# Design review: an antibody Fv against an IrrE N-terminal-like protein

The starting design is an antibody Fv directed at an IrrE N-terminal-like domain-containing protein from Micrococcales. All structures and binding effects described here are computed predictions, not laboratory measurements.

Target: MQDLIDYAIGRGWGVKYRDLGRRNGEYSRGLITINDRRRTGFTIRMTMAHEIGHAHHDHAWTDDPVLSARQEREADMFAAQILISLEEYARAERIVGAHPGAIAKELAVTENYVMLWRENYVQPRARLRHLRAV

Starting design: VH: EVKLDETGGGLVQPGRPMKLSCVASGFTFSSIFINWVRQSPEKGLEWVAQIGPKSVFYETYYSDSVKGRFTISRDDSKSSVYLQMNNLRVEDMGIYYCTGIKNSLFYWGQGTSVTVSS VL: DVVMTQTPLSLPVSLGDQASISCRSSQSLDEDVVFYTLRWYLQKPGQSPKVLIYKVNILASGVPDRFSGSGSGTDFTLKISRVEAEDLGVYFCSQAHRGRFTFGGGTKLEIK

The predicted pose of the binder on its target:
């Protein structure tokens, strides 16, 4: 967990813990807020990576459901990237085989993040520039 | 123990290039952001550039005053960060520090002096 | 960008005096962001800056408890309850906002 805190602070973002009711976390204007009330360390780590994804893209609040869904996908794609390195993935696959659920358990991430990582392990900035140029 | 060591500074004429190096230890180097910050009597401390870890494909960020002239890079196998400074100006003169984060604290090297004079 | 303004620029003291150094941000940012990113550094003569205080009021490891930090909104203060010779030098505040780092202009703590 300290690795992700240092990541956020090193990037120049604020990190705060607060009771957010049912929400796990939020990002607004340079501040990442994490709800640690009645949450496991696993949930807190997954949430921090997700909010770092929002901070990386500097997402602003929107009531447009299409834009909101795109923002959430962008945040999750980035989160998978910072949670899973190529070296860690390769080691996990050697230990537990190629099944995504087994790899997710070995890496202590969600299966969805393993699937996203597999889909998008190439350079994200290059992909985004390609999509925008089209 | 955390340590950062900048080298490569010296005297350079305006319009000429210079390359700074920084070697770091006591970090998980491949996982951290590294910055260059400079200090001059006129402007005080100024953030210059930042490079991200491999997980973000070494994405780079620059202050507006150096964008297009300076290039930050890193070599994780040598735990090193570099600052290529092209077309140096008198206003770029100062002491250049590299910085890294560990346990929520920024650590600074001793700095390397860059003098730009004709 | 956010400008950090320090006062005074020079603070002459006698050893044993209390000292107070002010840092003000140019914009009323989200208070939680400034609070969580606000740091104080000391740069002794011939040395690089070293962190004293982070998160406005948390002492870094090895920093004596004669140092304290406080503040909210746009106004932040570093205090030294009894100045010692090892405390002399230039004090800087700093903050980060949306990936940009900015520093105060510094306050030189020096002997009268």
């Amino acid at each position: 967990m300290q690795d992700l805190i240092d990541y956020a602070i090193g990037r120049g973002w604020g990190v705060k813990y607060r009771d957010l009711g049912r929400r796990n976390g939020e990002y607004s204007r340079g501040l990442i807020t994490i709800n640690d009330r009645r949450r496991t360390g696993f949930t807190i780590r997954m949430t921090m990576a997700h909010e770092i994804g929002h901070a990386h893209h500097d997402h602003a609040w929107t009531d447009d459901p299409v834009l909101s869904a795109r923002q959430e996908r962008e945040a999750d794609m980035f989160a998978a990237q910072i949670l899973i390195s190529l070296e860690e993935y390769a080691r996990a696959e050697r230990i537990v085989g190629a099944h995504p659920g087994a790899i997710a358990k070995e890496l202590a991430v969600t299966e969805n993040y393993v699937m996203l990582w597999r889909e998008n392990y190439v350079q994200p900035r290059a992909r985004l520039r390609h999509l925008r140029a089209v | 123990e955390v340590k950062l060591d900048e080298t490569g500074g010296g005297l350079v004429q305006p319009g000429r290039p210079m390359k700074l190096s920084c070697v770091a230890s006591g970090f998980t180097f491949s996982s951290i952001f590294i910055n260059w910050v400079r200090q001059s009597p006129e402007k005080g401390l100024e953030w210059v550039a930042q490079i991200g870890p491999k997980s973000v494909f070494y994405e780079t960020y620059y202050s507006d005053s150096v964008k297009g002239r300076f290039t930050i890079s890193r070599d994780d196998s040598k735990s090193s960060v570099y600052l290529q400074m092209n077309n140096l100006r008198v206003e770029d003169m100062g002491i250049y520090y590299c910085t890294g984060i560990k346990n929520s604290l920024f650590y600074w090297g001793q700095g390397t002096s860059v003098t730009v004079s004709s | 960008d956010v400008v950090m303004t320090q006062t005074p620029l020079s603070l002459p003291v006698s050893l044993g005096d209390q000292a107070s150094i002010s840092c003000r941000s140019s914009q009323s940012l989200d208070e939680d962001v400034v609070f969580y990113t606000l740091r104080w550094y000391l740069q002794k003569p011939g040395q690089s800056p070293k962190v004293l205080i982070y998160k406005v009021n948390i002492l870094a490891s090895g920093v004596p408890d004669r140092f304290s930090g406080s503040g909210s909104g746009t106004d932040f203060t570093l205090k030294i309850s009894r100045v010692e010779a090892e405390d002399l030098g230039v004090y800087f505040c700093s903050q980060a906002h949306r990936g940009r780092f900015t520093f105060g202009g510094g306050t030189k703590l020096e002997i009268k």

Binder residues are marked HC (heavy chain) or LC (light chain), and unmarked residues are the target's. Numbering is sequential along each chain.

The heavy chain lies across the target's first helix, hydrogen bonding to Gln2, Asp6, Gly10 and Arg11, while CDR-H2 reaches Phe78, Gln81 and Ile82. The light chain covers neighbouring loops and strands, forming salt bridges with Lys16, Arg29 and Asp58.

## Step 1: phenylalanine in place of HC Val56, leucine in place of HC Ile101

The pair is predicted to be beneficial, and this design becomes the parent. In CDR-H2, valine reaches only Tyr7 and Phe78; phenylalanine adds Trp13, Ile52 and Ile82, plausibly filling a hydrophobic recess. The CDR-H3 leucine retains Asp6 and Ile9 but leaves Gly10. The ring is the likelier contributor, although neither mutation is tested alone.

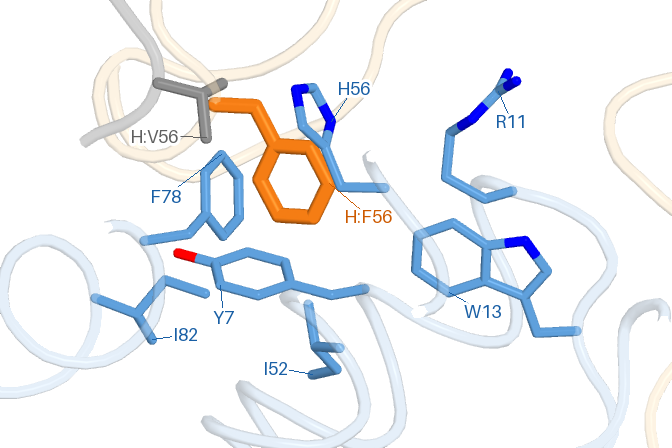
Phenylalanine (orange) in place of HC Val56 (gray), with target residues including Tyr7, Trp13, Ile52 and Phe78 in blue. The close-ups each come from a single predicted structure, whose polar contacts are dashed; only those that persist from model to model count as bonds in the text.

## Step 2: lysine in place of HC Ser55, leucine in place of HC Phe56, histidine in place of HC Ser104

This variant is a poorer predicted binder than the parent. Leucine keeps only Phe78 of the ring's partners, suggesting that hydrophobicity without aromatic bulk is insufficient. Lysine trades a hydrogen bond to Tyr7 for one to the Ile82 backbone. In CDR-H3, histidine rests on Ile9, giving up bonds to Gln2 and Asp6.

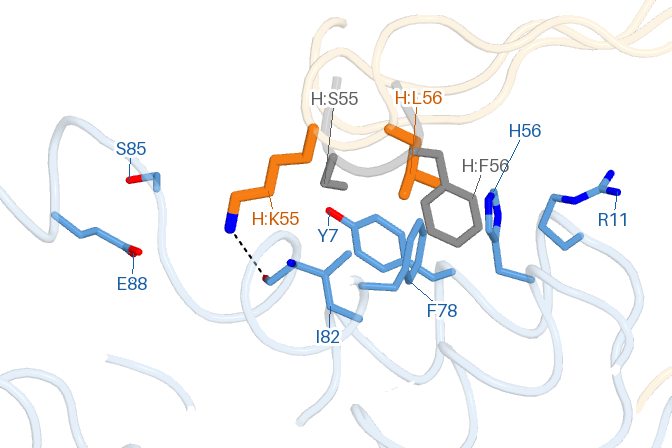
Leucine in place of HC Phe56 and lysine in place of HC Ser55, near target Tyr7, Phe78 and Ile82.

## Step 3: glutamate in place of LC Asp32, alanine in place of LC Gly99

The predicted effect is negative, so the parent stays. The CDR-L1 glutamate touches Lys16 and Leu31 but loses the Lys16 salt bridge, perhaps because its extra length misplaces the charge. Alanine preserves the CDR-L3 backbone bond to Arg11, though it could strain the loop.

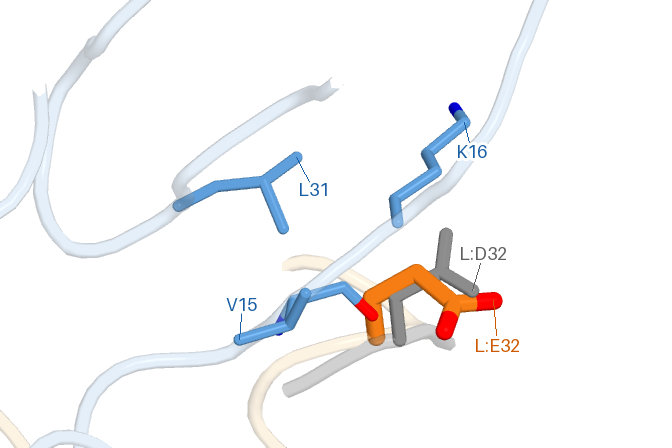
Glutamate in place of LC Asp32, beside target Val15, Lys16 and Leu31.

## Step 4: alanine in place of HC Gln50, leucine in place of both HC Phe106 and LC Tyr36

These mutations are predicted to be strongly deleterious. Alanine cannot reproduce glutamine's hydrogen bonds to Arg11 and the Gly10 backbone. Both aromatic rings lie against Ile9, the tyrosine also covering Gly14 and Val15, whereas neither leucine holds a contact. The pose shifts, probably because several supports vanish together.

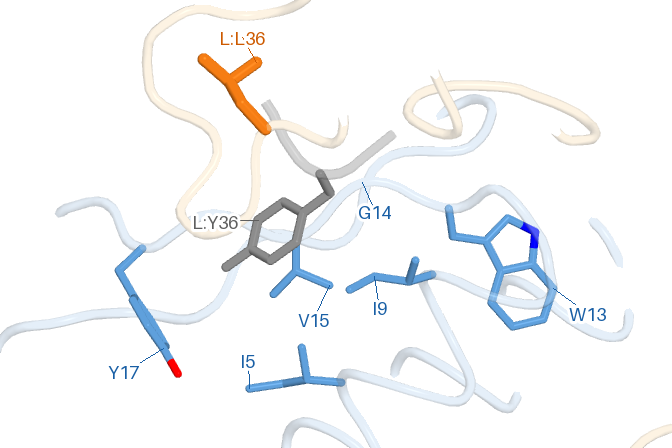
Leucine in place of LC Tyr36, near target Ile9, Gly14 and Val15.

## Step 5: isoleucine in place of HC Lys102, valine in place of LC Ala96

The change is predicted to be neutral and is not kept. Like lysine, isoleucine only grazes Asp6. Valine sits more firmly against Gly12, while HC Phe33 loses Gly10, so small gains and losses may cancel.

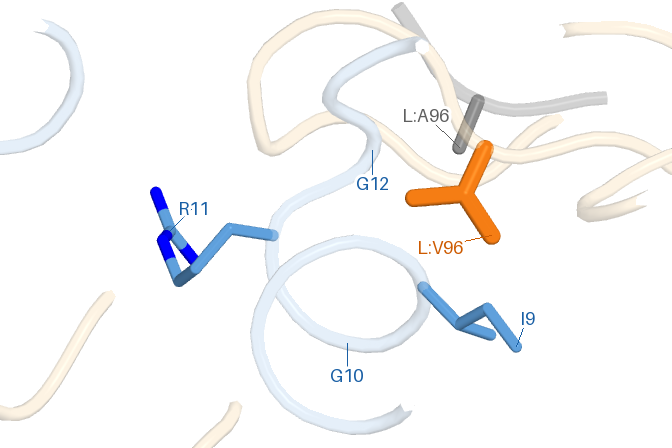
Valine in place of LC Ala96, beside target Ile9 through Gly12.

## Step 6: tyrosine in place of HC Ser104, asparagine in place of HC Phe106, glutamine in place of LC Phe101

The result is a far poorer predicted binder. Tyrosine exchanges the Gln2 and Asp6 hydrogen bonds for packing against Ile5 and Ile9. Asparagine loses the Ile9 contact, and glutamine loses a faint touch on Ile9 and Gly10. Polar amides may be poor cover for this nonpolar stretch of helix.

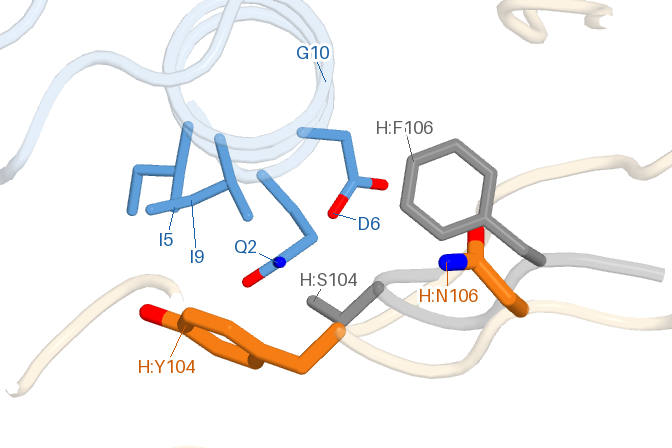
Tyrosine in place of HC Ser104 and asparagine in place of HC Phe106, near target Gln2, Ile5, Asp6 and Ile9.

## Step 7: serine in place of HC Gly52, asparagine in place of both LC Asp30 and LC Thr37

The predicted effect is positive, and all three mutations enter the parent. Where threonine leans on Gly12, LC Asn37 hydrogen bonds to the Trp13 backbone. Nearby, LC Val33 gains Trp13 and Gly30, and LC Asp32 gains Leu31, suggesting a better seated CDR-L1. LC Asn30 merely skims the target and HC Ser52 has no lasting contact, but either could help indirectly.

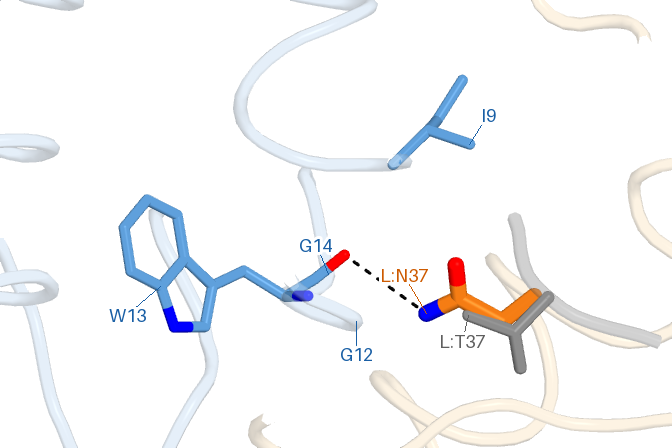
Asparagine in place of LC Thr37, beside target Gly12, Trp13 and Gly14.

## Step 8: leucine in place of HC Gln50, glycine in place of both HC Leu101 and LC Asp32

Against the new parent, the predicted effect is strongly negative. No reliable pose emerges, so the new contacts are unknown. The replaced side chains supply hydrogen bonds to Gly10 and Arg11, packing against Asp6 and Ile9, and the Lys16 salt bridge. Removing them together presumably undermines both chains' hold.

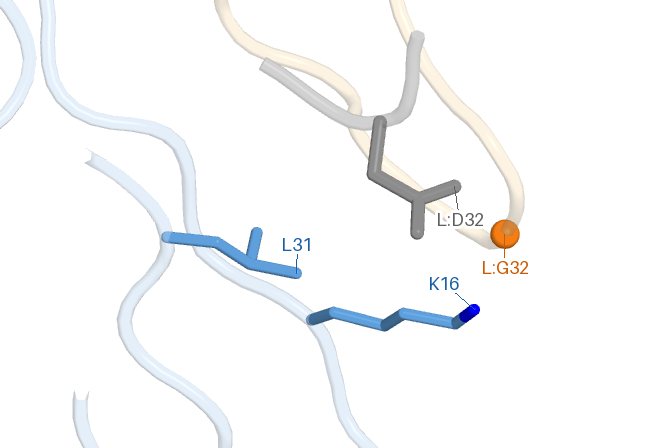
Glycine in place of LC Asp32, overlaid on the parent's pose near target Lys16 and Leu31.

## Step 9: serine in place of HC Phe57, asparagine in place of HC Ser104

This pair is predicted to be deleterious. The CDR-H2 ring spans Phe78, Gln81 and Leu128, which the small, polar serine no longer engages. Asparagine keeps the backbone bond to Asp6 and adds Ile9 but loses Gln2. Either loss could account for the decline.

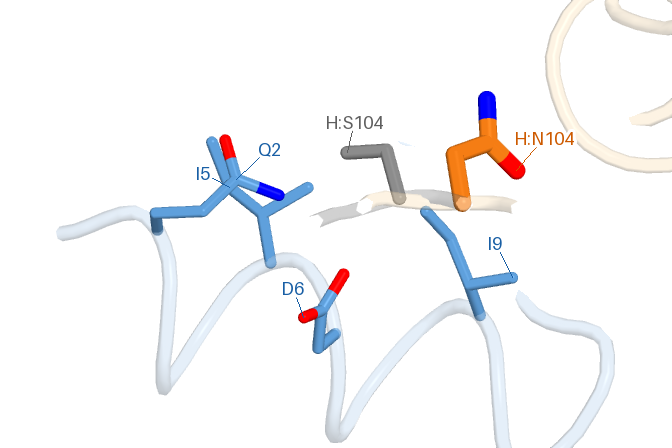
Asparagine in place of HC Ser104, near target Gln2, Asp6 and Ile9.

## Step 10: valine in place of HC Leu101, isoleucine in place of both HC Ser104 and LC Tyr36

A much poorer predicted binder results. The shorter valine leaves Asp6 and Ile9 and just brushes Gly10. HC Ile104 meets Ile9 at the cost of the Gln2 and Asp6 bonds. LC Ile36 loses tyrosine's contacts, as leucine does in step 4, suggesting that this surface suits a broad ring. The Lys16 salt bridge also disappears.

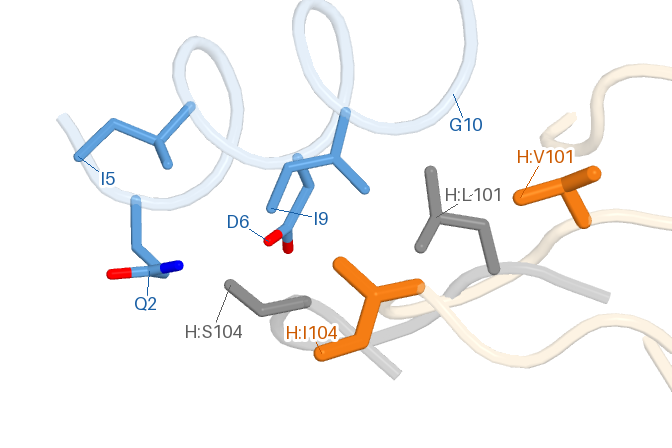
Isoleucine in place of HC Ser104 and valine in place of HC Leu101, near target Gln2, Asp6, Ile9 and Gly10.

## Step 11: glutamate in place of LC His97, glutamine in place of LC Arg98

These CDR-L3 mutations are predicted to be highly deleterious. Glutamine keeps the backbone bond to Gly12 but loses arginine's Asp58 salt bridge and its packing along Arg29 and Gly30. Glutamate, like histidine, stays peripheral. The pose moves, possibly because a more negative loop is ill suited to the region around Asp58.

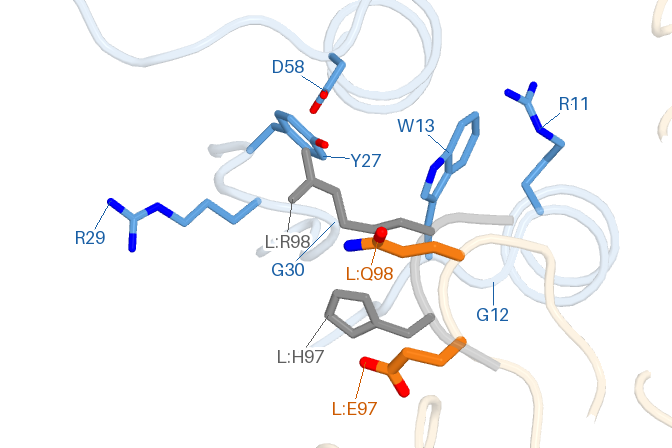
Glutamine in place of LC Arg98 and glutamate in place of LC His97, near target Gly12, Arg29 and Asp58.

## Step 12: glycine in place of HC Phe33, leucine in place of HC Ser104, threonine in place of LC Val33

Here the predicted effect is negative. Glycine strips away the CDR-H1 ring covering Tyr7, Gly10 and Arg11, and leucine swaps the Gln2 bond for contact with Ile9. Threonine hydrogen bonds to the Gly30 backbone but loses Gly14 and Leu31. The new bond apparently cannot offset these losses.

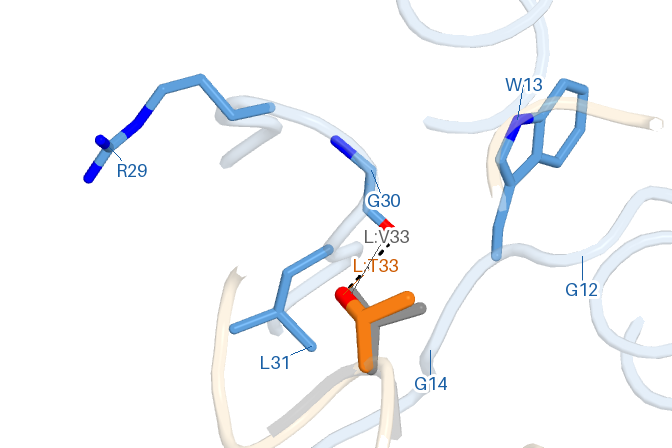
Threonine in place of LC Val33, near target Trp13, Gly14, Gly30 and Leu31.

## Step 13: serine in place of HC Pro53, valine in place of LC Ala96

The combination is predicted to be deleterious. Valine again meets Gly12, and serine loses only a glancing contact with Tyr7, which explains little. Since valine is tolerated in step 5, losing proline's rigidity in CDR-H2 is the likelier cause. Elsewhere, HC Phe33 and HC Gln50 both lose interactions with Arg11.

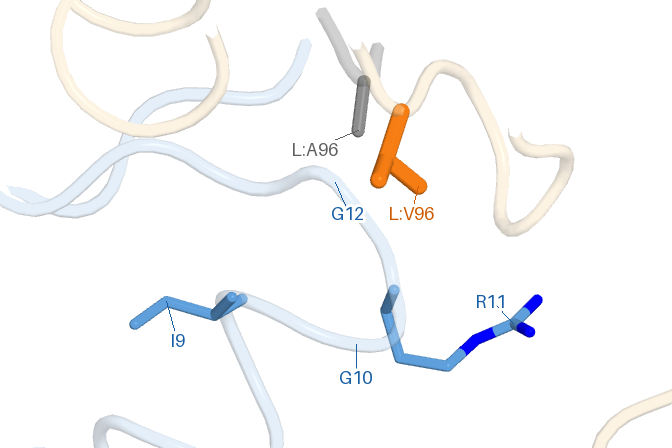
Valine in place of LC Ala96, with target Gly10, Arg11 and Gly12.

## Step 14: methionine in place of both HC Asn103 and HC Ser104

This design is a poorer predicted binder. Both backbone bonds to Asp6 survive, and the methionines add packing against Gln2, Ile5 and Ile9. Serine's hydrogen bond to Gln2 is lost, suggesting that polar fit matters more here than added nonpolar surface.

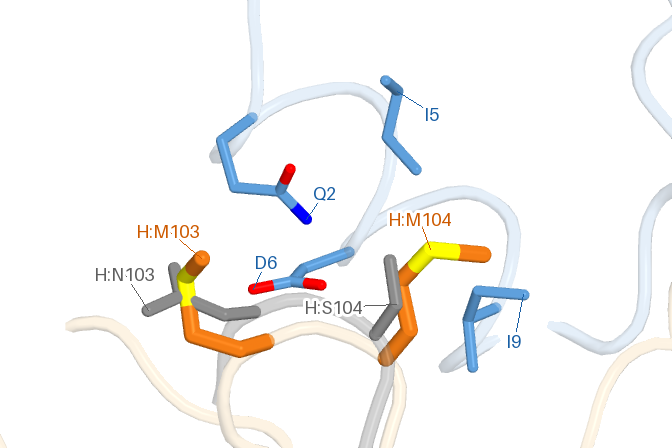
Methionine in place of HC Asn103 and HC Ser104, near target Gln2, Ile5, Asp6 and Ile9.

## Step 15: tyrosine in place of LC Asp32, aspartate in place of LC Asn37

The predicted effect is sharply negative. Tyrosine forfeits the Lys16 salt bridge and scarcely reaches Leu31. Aspartate loses the Trp13 backbone bond, perhaps because a carboxylate cannot donate a hydrogen bond as asparagine's amide can.

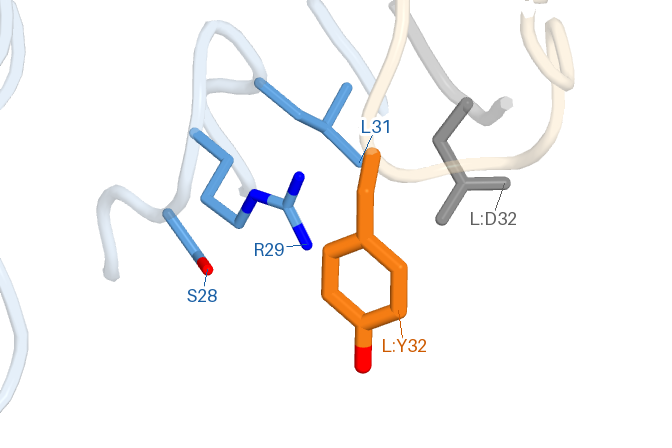
Tyrosine in place of LC Asp32, with the parent overlaid on the new pose near target Ser28, Arg29 and Leu31.

## Step 16: threonine in place of HC Gln50, leucine in place of HC Ser104

Together these are predicted to be strongly deleterious. Threonine, though polar, loses the Gly10 and Arg11 bonds, probably for lack of reach. Leucine keeps the backbone bond to Asp6 but loses Gln2, and HC Phe56 slips off Trp13 and Phe78.

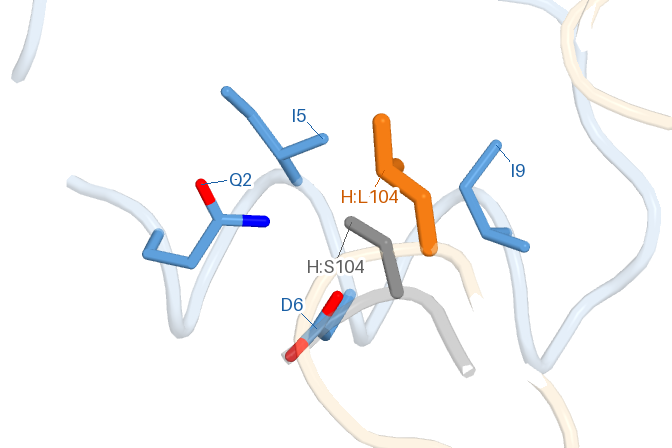
Leucine in place of HC Ser104, near target Gln2, Asp6 and Ile9.

## The best design and what the target wants

The step 7 design, which includes the step 1 mutations, is the best overall. It is a far better predicted binder than the start, with a confidently modelled interface.

Final design: VH: EVKLDETGGGLVQPGRPMKLSCVASGFTFSSIFINWVRQSPEKGLEWVAQISPKSFFYETYYSDSVKGRFTISRDDSKSSVYLQMNNLRVEDMGIYYCTGLKNSLFYWGQGTSVTVSS VL: DVVMTQTPLSLPVSLGDQASISCRSSQSLNEDVVFYNLRWYLQKPGQSPKVLIYKVNILASGVPDRFSGSGSGTDFTLKISRVEAEDLGVYFCSQAHRGRFTFGGGTKLEIK

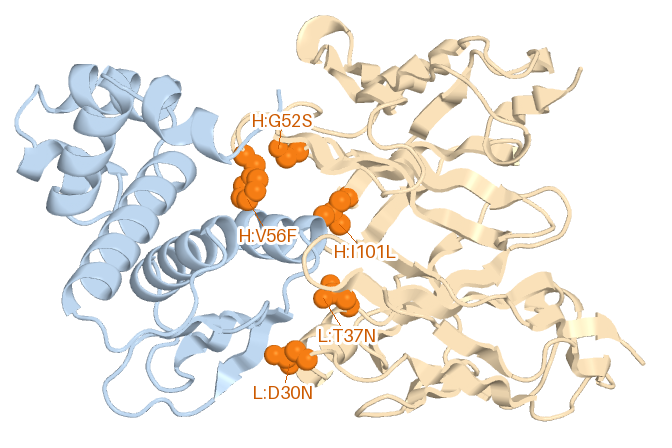
The final complex, with the target pale blue, the binder pale orange and side chains that differ from the start as orange spheres.

Every step combines mutations, so preferences at single positions are inferences. On the helices, the predictions favor aromatic rings: HC Phe56 among Tyr7, Trp13, Ile52 and Phe78, supported by HC Phe33 and HC Phe57. Ile9 is covered by HC Leu101, HC Phe106 and LC Tyr36.

They also favor precisely sized polar groups: HC Gln50 for Gly10 and Arg11, HC Ser104 for Gln2, and LC Asn37 for the Trp13 backbone. Complementary charges pair LC Asp32 with Lys16 and LC Arg98 with Asp58.

The predictions argue against shrinking the aromatic side chains, breaking those two salt bridges, or replacing HC Gln50 or HC Pro53. Every variant that enlarges HC Ser104 loses the Gln2 bond and is a poorer predicted binder, even when it gains packing against Ile9.